Shaping a nanobody against an ArnR1-like winged helix-turn-helix protein

The target is an ArnR1-like winged helix-turn-helix domain-containing protein from a Candidatus Woesearchaeota archaeon, possibly represented here by a single domain.

Target sequence: MTSLEGKDLELFCKTAKTIFKKGHLTFDAILRFIGSKNHRQDRKTLEKLHKLGLIVKHRTDTYELSSIGRMFSMDQCEWFKERK

Starting nanobody sequence: QVQLVESGGGLVQAGGSLRLSCAASGRTSIINAMGWFRQAQGKEREFVATIRLGDGITYYTNSVKGRFTISRDDATNTVYLQMNSLKPEDTAIYYCAAALKYIDEDELTEDYYFYWGQGTQVTVSS

Predicted structure:
Amino acid sequence: MTSLEGKDLELFCKTAKTIFKKGHLTFDAILRFIGSKNHRQDRKTLEKLHKLGLIVKHRTDTYELSSIGRMFSMDQCEWFKERK
Amino acid sequence: QVQLVESGGGLVQAGGSLRLSCAASGRTSIINAMGWFRQAQGKEREFVATIRLGDGITYYTNSVKGRFTISRDDATNTVYLQMNSLKPEDTAIYYCAAALKYIDEDELTEDYYFYWGQGTQVTVSS
């Protein structure tokens, strides 16, 4: 089993889609692009994604998917499954 | 994906020993640390021990230092927890966990571990 499910998994998938489309982004930019309605709460989830190793931090305070994060998004996120 | 399966739990008298095993299977090349957490009835799950798979560095919670040893078989994806001089307060469900990144001494909480086993019960009678 994993530690990422429910609302946290949903936020991860939105984050992965945003990074895939836009490239490396700050937390603030990610929150804006995914349409976050509670930045403080959703930032906590982004921090969890970083602690888990699903996103990685660059020196410029921007984040990208780790190789493992990319693999997990391809397995679990519906937007990847709908690409044709 | 990665699956973790614990074994070796059971009932033992105080002062006794048990050896827990955790076998990792699936896409195990993505794992960078493996460790053990435990949860006593009515308490939060707490860190016990971890080993970094790249360099073999280990960390332990203070209450188990000198009594518990975490190790890894270099030929397999299995980690062990040797538990000696067991005390009634060691009674808990022991969970194997795996992290996707290297774990430093400031990162010994469950927030850093992504994959989890189902747990194995350890009961130490007085």
């Amino acid at each position: 089993m994993t530690s990422l499910e429910g609302k946290d998994l949903e936020l991860f998938c939105k984050t992965a889609k945003t990074i895939f489309k836009k490239g490396h982004l700050t937390f603030d930019a990610i929150l804006r692009f995914i349409g976050s309605k509670n930045h403080r709460q959703d930032r906590k989830t982004l921090e969890k994604l970083h602690k888990l190793g699903l996103i990685v931090k660059h020196r410029t305070d921007t984040y990208e998917l780790s190789s493992i994060g990319r693999m997990f998004s391809m397995d679990q996120c519906e937007w990847f499954k709908e690409r044709k | 994906q990665v699956q973790l399966v614990e074994s070796g739990g059971g009932l033992v008298q105080a002062g006794g020993s048990l050896r827990l095993s955790c076998a990792a299977s699936g896409r195990t090349s993505i794992i960078n640390a493996m460790g053990w957490f435990r949860q006593a009835q009515g308490k939060e799950r707490e860190f016990v021990a971890t080993i970094r798979l790249g360099d073999g560095i280990t960390y332990y919670t203070n209450s188990v230092k000198g009594r518990f040893t975490i190790s890894r078989d270099d030929a397999t994806n299995t980690v062990y927890l040797q538990m000696n001089s067991l005390k009634p307060e060691d009674t808990a469900i022991y969970y194997c966990a795996a992290a996707l990144k290297y774990i430093d001494e400031d990162e010994l909480t469950e927030d850093y571990y992504f994959y989890w086993g189902q747990g194995t019960q350890v009961t130490v009678s007085s």

The site on the target combines helical residues H50, K51, L52, I68, M71, F72 and D75 with loop residues M1 to L4, G53 and L54. Both chains are numbered sequentially, without an antibody numbering scheme. All structures and binding outcomes here are computer predictions, and none has been measured in the laboratory.

The starting nanobody meets this site mainly through CDR3, with help from R27 and I30 in CDR1 and W116 in the framework. It serves as the current lead until a mutant outperforms it. All mutations are in the nanobody, and each mutant is made from the current lead and compared with it.

The first mutant combines D111E and F114V in CDR3. D111 forms a salt bridge with target K51, while F114 rests against target T2, L4, L52 and F72 and makes a backbone hydrogen bond to S3. The mutant underperforms badly in silico, with no reliable binding pose. Glutamate keeps the charge but lengthens the side chain, and valine removes much hydrophobic surface; either could be responsible.

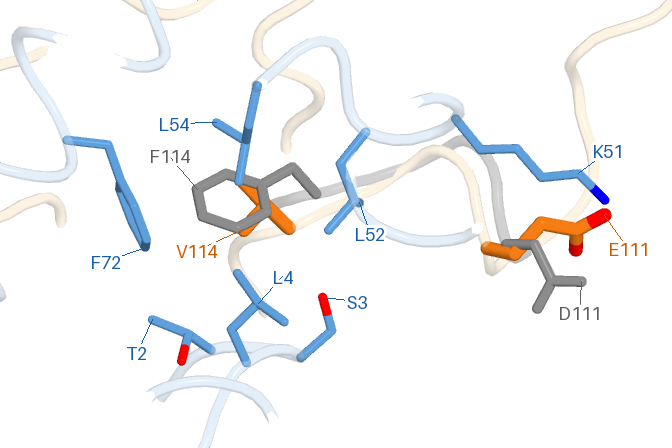
F114V and D111E near target S3, K51, L52 and F72, with old side chains in gray, new ones in orange and target residues in blue. These views use one predicted model apiece and draw its polar contacts as dashes; the text follows the consensus of the predictions, so the two can differ.

L100Q changes a CDR3 leucine that lies against target I68. This mutant falls far below the lead in silico and cannot be placed on the target with confidence. A polar amide is probably a poor partner for the hydrocarbon side chain of isoleucine.

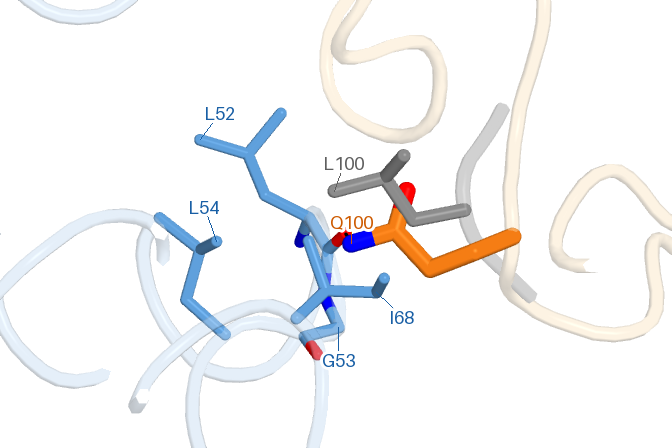
L100Q beside target L52, G53, L54 and I68.

Next, L100Y alters the same contact with I68, and D111L replaces the salt-bridge partner of target K51. The pair underperforms by a wide margin in silico, again without a dependable pose. Leucine cannot pair with a charge and tyrosine may be too bulky, but their effects are not separable.

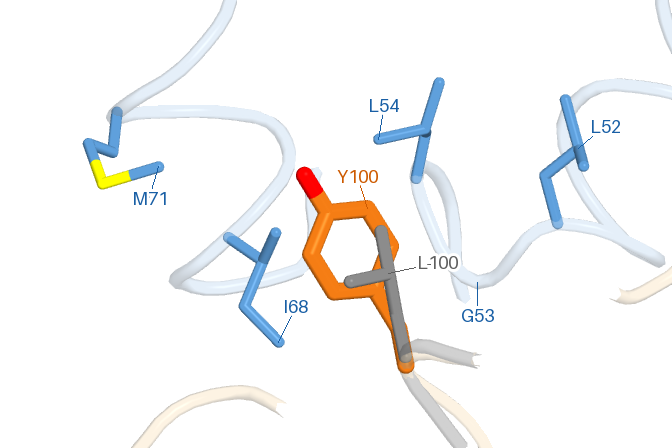
L100Y overlaid on the lead's pose, near target L52, I68 and M71.

F114V is then made alone, replacing the ring that touches target T2, L4, L52 and F72. In silico, it underperforms severely, and no convincing pose emerges. Valine, short and branched close to the backbone, probably cannot reach across this hydrophobic patch. This mutation suffices to explain the first result, which leaves the effect of D111E unknown.

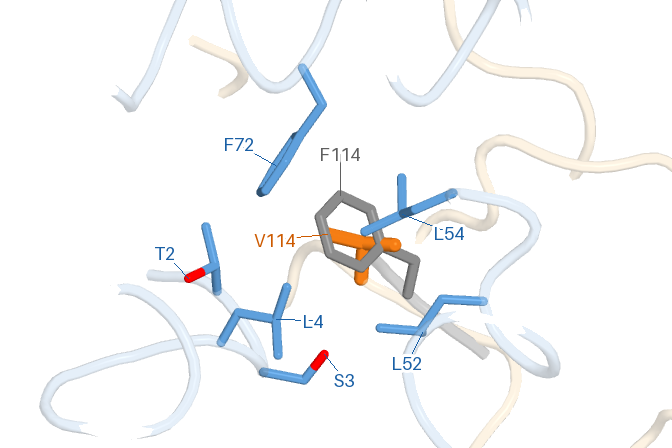
F114V among target T2, L4, L52 and F72.

Y112E and Y113K put charges in place of neighboring CDR3 tyrosines. Y112 lies against target K51, and Y113 only grazes S3 and L52. The mutant greatly underperforms in silico, and its placement is uncertain. Aromatic rings may support the interface or the loop's shape here in a way that flexible, charged side chains do not.

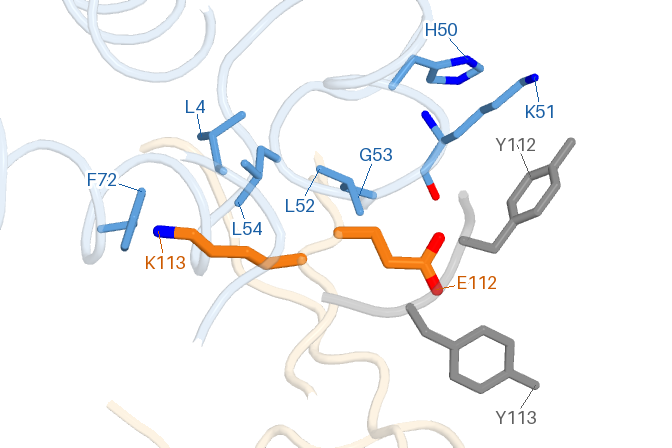
Y112E and Y113K overlaid on the lead's pose, near target L4, K51 and L52.

Another mutant pairs I30F, at a CDR1 residue touching target I68, with Y112I, at the tyrosine on target K51. It underperforms the lead in silico. F30 reaches both I68 and M71, and nanobody K101 gains contact with K51, but I112 merely brushes K51 and L52. Losing the tyrosine's flat face against the lysine may outweigh those gains, although neither mutation is tested alone.

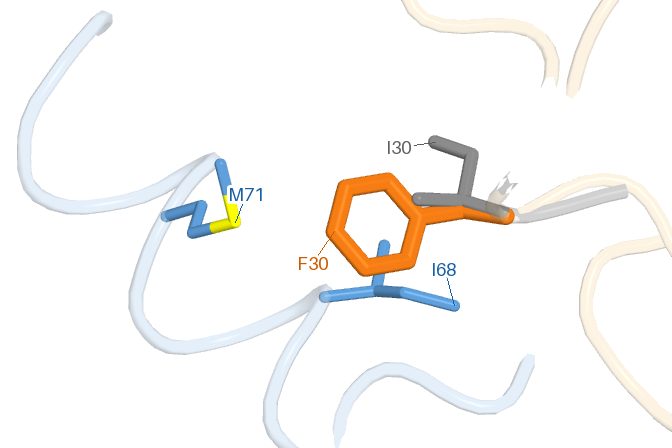
I30F beside target I68 and M71.

K101R and F114L come next, both in CDR3. K101 makes only glancing contact with target H50, K51 and G53, while F114 covers T2, L4, L52 and F72. This mutant outperforms the starting design in silico and becomes the current lead, carrying both mutations forward. R101 hydrogen-bonds to the backbone of K51 and lies against L52 and G53. L114 gives up L4 but keeps the other contacts, and nanobody Y113 gains a backbone hydrogen bond to target S3. Arginine's broad guanidinium group may suit the exposed backbone, and leucine may let the loop settle differently, but this comparison cannot divide the credit.

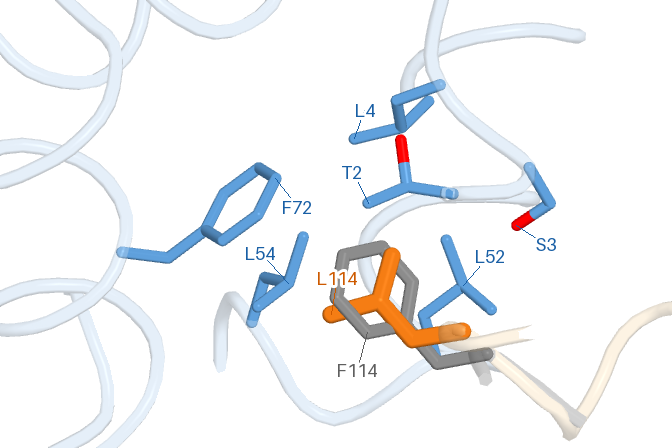
F114L among target T2, S3, L4, L52 and F72.

L100W enlarges the residue on target I68, while R101E replaces the arginine bonded to the K51 backbone. Together they underperform heavily in silico, yielding no trustworthy pose. Glutamate's side chain cannot donate a hydrogen bond to a backbone carbonyl, and tryptophan may crowd I68.

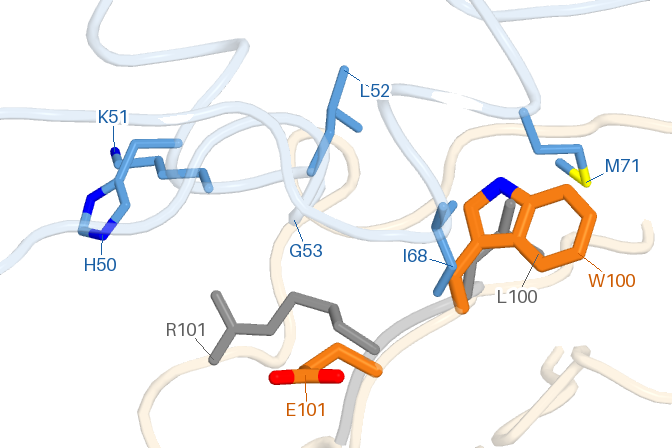
R101E and L100W overlaid on the lead's pose, near target K51, G53 and I68.

Y115F removes the hydroxyl from a CDR3 tyrosine resting on target T2. The mutant is level with the lead in silico and is not retained. F115 still touches T2, suggesting that the hydroxyl is dispensable. Elsewhere, R101 moves its hydrogen bond to the H50 backbone and leans on K51, while I30 loses target M71, which it touches in the lead, and L114 loses target F72.

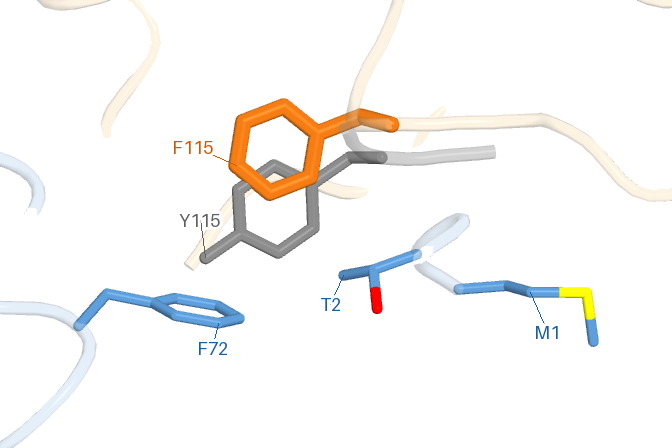
Y115F near target M1, T2 and F72.

Y113K is now made alone, at the residue with a backbone hydrogen bond to target S3. It underperforms sharply in silico, leaving no credible pose. Lysine has the same backbone atoms, so that bond does not directly explain the result. The ring may help hold CDR3 in shape, or a positive charge may be unwelcome here.

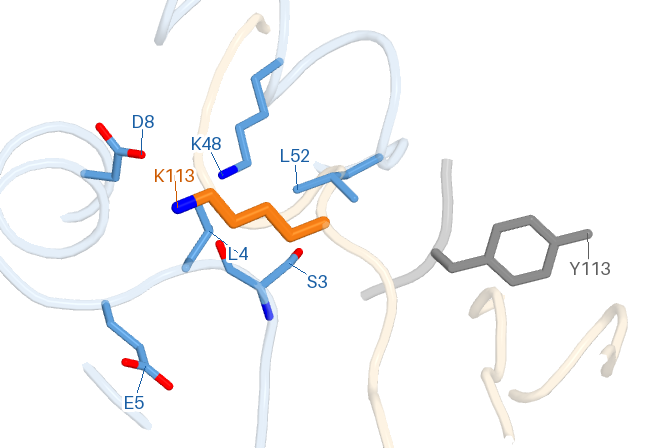
Y113K overlaid on the lead's pose, near target S3, L4, E5, D8, K48 and L52.

L100V shortens the leucine on target I68, and L114W enlarges the one on target T2, L52 and F72. In silico the combination strongly underperforms, and its position on the target is unresolved. Valine may fall short of its partner, tryptophan may overfill its space, or both.

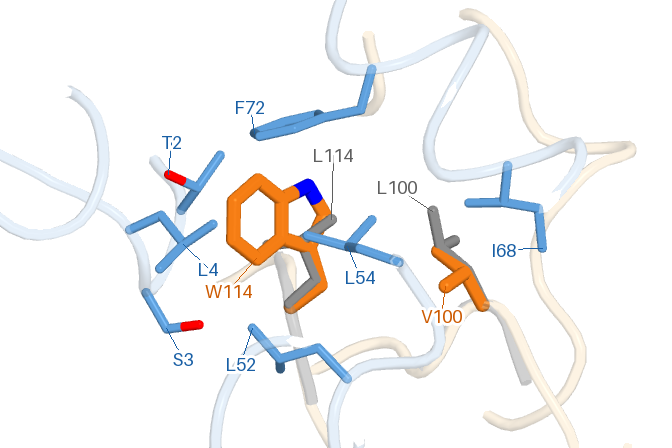
L114W and L100V overlaid on the lead's pose, near target L52, I68 and F72.

R101Q replaces the arginine that bonds to the backbone of target K51 and touches L52 and G53. The mutant underperforms in silico. Q101 preserves the hydrogen bond and the G53 contact but loses L52. The hydrogen bond therefore seems to be only part of arginine's contribution, with its reach or charge supplying the rest.

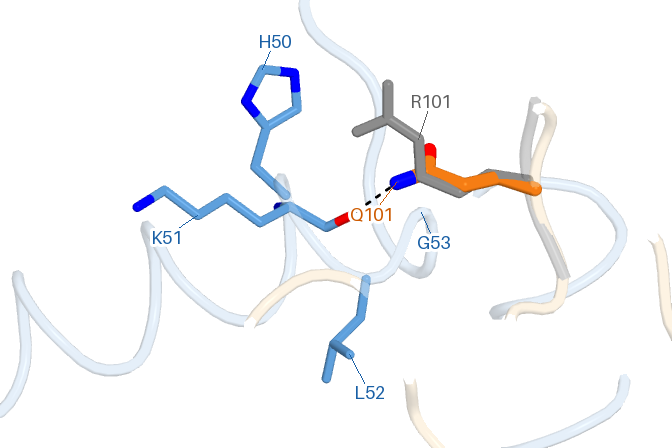
R101Q beside target H50, K51, L52 and G53.

D104G removes the side chain of a CDR3 residue that has no consistent contact with the target. It outperforms the current lead in silico and is carried forward. G104 makes no stable contact either, so the interface does not explain the gain. Glycine might ease a turn in the loop, or the loss of a charge might reduce repulsion in this acidic stretch of CDR3.

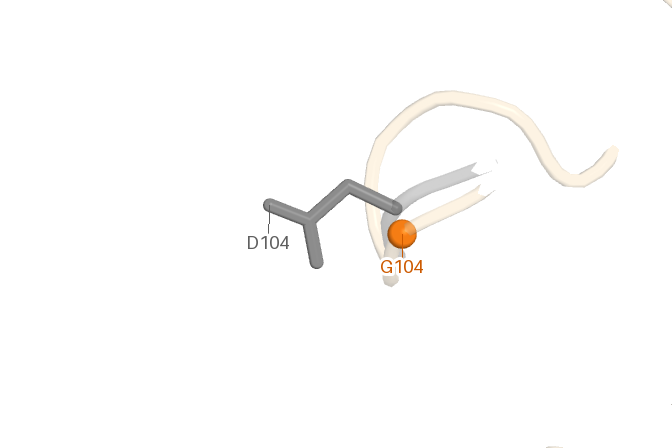
D104G, with no target residue close enough to be drawn.

I57S makes a CDR2 residue smaller and more polar, at another position without lasting target contact. In silico the mutant matches the lead, which stays unchanged. S57 also remains off the interface, consistent with the neutral result. A new contact between nanobody Q1 and target D75 brings no evident benefit.

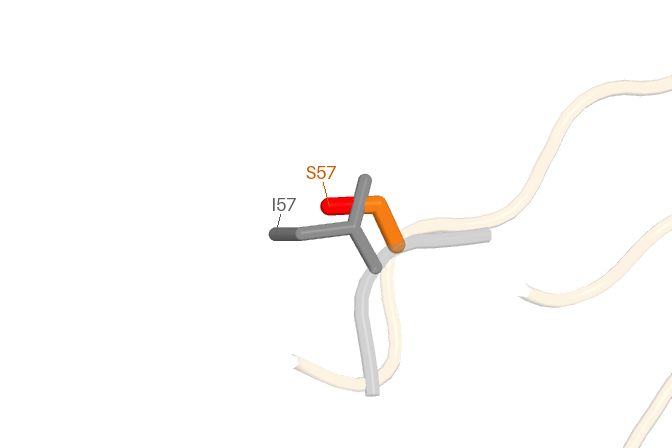
I57S, with no target residue within drawing range.

R27N and R101Y replace the CDR1 arginine on target M71 and the CDR3 arginine on target K51, L52 and G53. The mutant underperforms drastically in silico and has no well-defined pose. Asparagine may be too short to reach M71, and a rigid tyrosine may be unable to follow arginine's path along the target backbone.

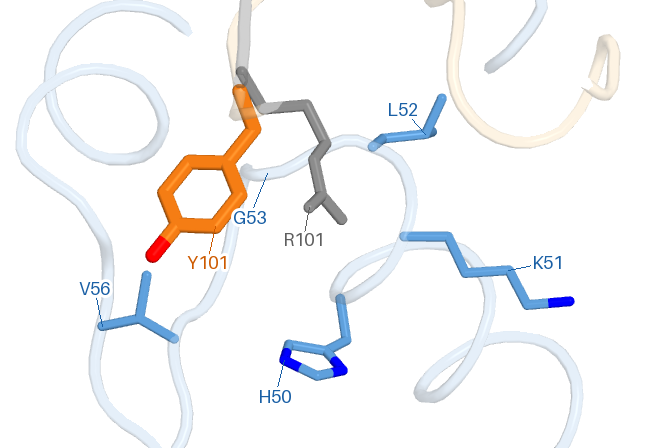
R101Y near target H50, K51, L52, G53 and V56.

R27Y and R101E change the same arginines, again affecting the contacts with M71 and with K51 to G53. This pair underperforms the lead by a large margin in silico. Y27 only skims target D75, and E101 now sits against target I68. Both positions have left their former partners, which suggests a shifted pose with an acid poorly matched to a hydrophobic surface. Neither mutation can be blamed individually.

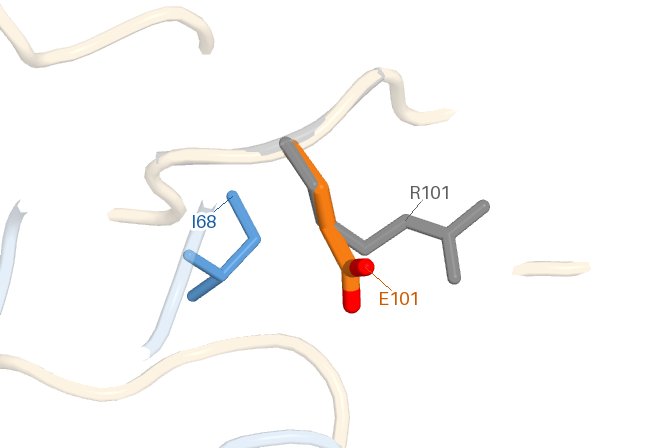
R101E beside target I68, with the lead overlaid on the mutant's pose.

L114F restores the original ring in place of the leucine on target T2, L52 and F72. The reversion underperforms in silico. F114 regains L4 and keeps its own backbone bond to S3, but the bond from nanobody Y113 to S3 disappears. This isolates a benefit of leucine, which probably fills the patch while letting the neighboring backbone approach the target.

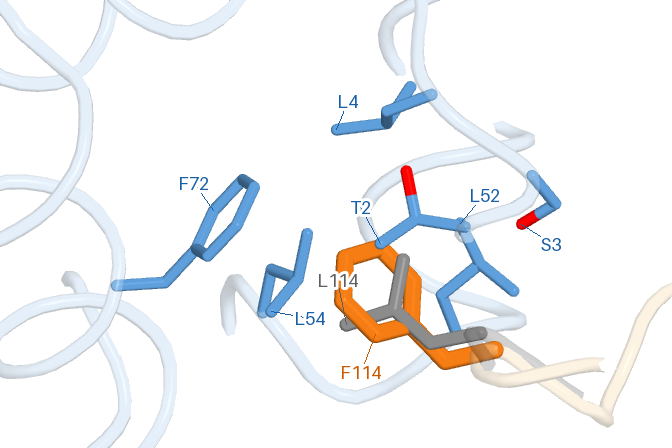
L114F among target T2, S3, L4, L52 and F72.

The best design overall carries K101R, D104G and F114L. It far outperforms the starting nanobody in silico, although its predicted interface is only moderately confident.

Final nanobody sequence: QVQLVESGGGLVQAGGSLRLSCAASGRTSIINAMGWFRQAQGKEREFVATIRLGDGITYYTNSVKGRFTISRDDATNTVYLQMNSLKPEDTAIYYCAAALRYIGEDELTEDYYLYWGQGTQVTVSS

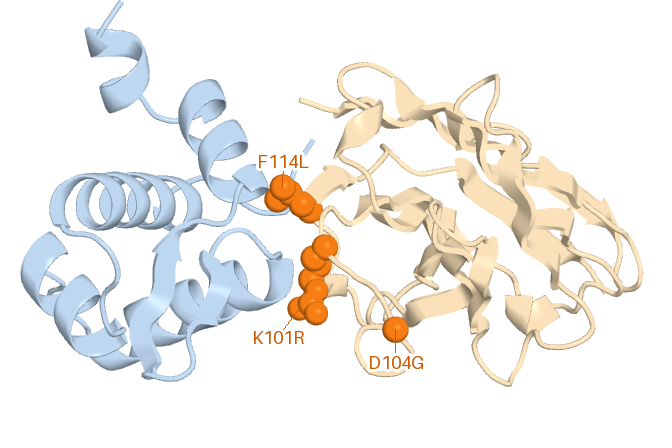
The final complex, with the target in pale blue, the nanobody in pale orange and the side chains that differ from the start as orange spheres.

Against this target, the predictions favor a CDR3 that follows the N-terminal backbone, with nanobody Y113 and L114 hydrogen-bonded to target S3, and framework W116 bonded to M1 alongside a packing contact from Q118. Position 114 needs a hydrophobic side chain of the right size for target L52 and F72: leucine does better than phenylalanine, and valine does far worse. Leucine is also favored at position 100, against target I68, and arginine at 101, along target K51 to G53. Glycine is preferred to aspartate at 104, for reasons the contacts do not reveal.

Nanobody D111 and Y112 on target K51, and R27 and I30 on target M71, are reasonable to keep, although they were changed only in double mutants. Position 115 accepts either tyrosine or phenylalanine, and position 57 tolerates serine. The clearest choices to avoid for predicted binding are glutamine at 100, lysine at 113 and valine at 114, with glutamine at 101 a smaller setback. Bulky aromatics at 100, glutamate or tyrosine at 101 and tryptophan at 114 are also suspect, though the evidence against them comes only from combinations.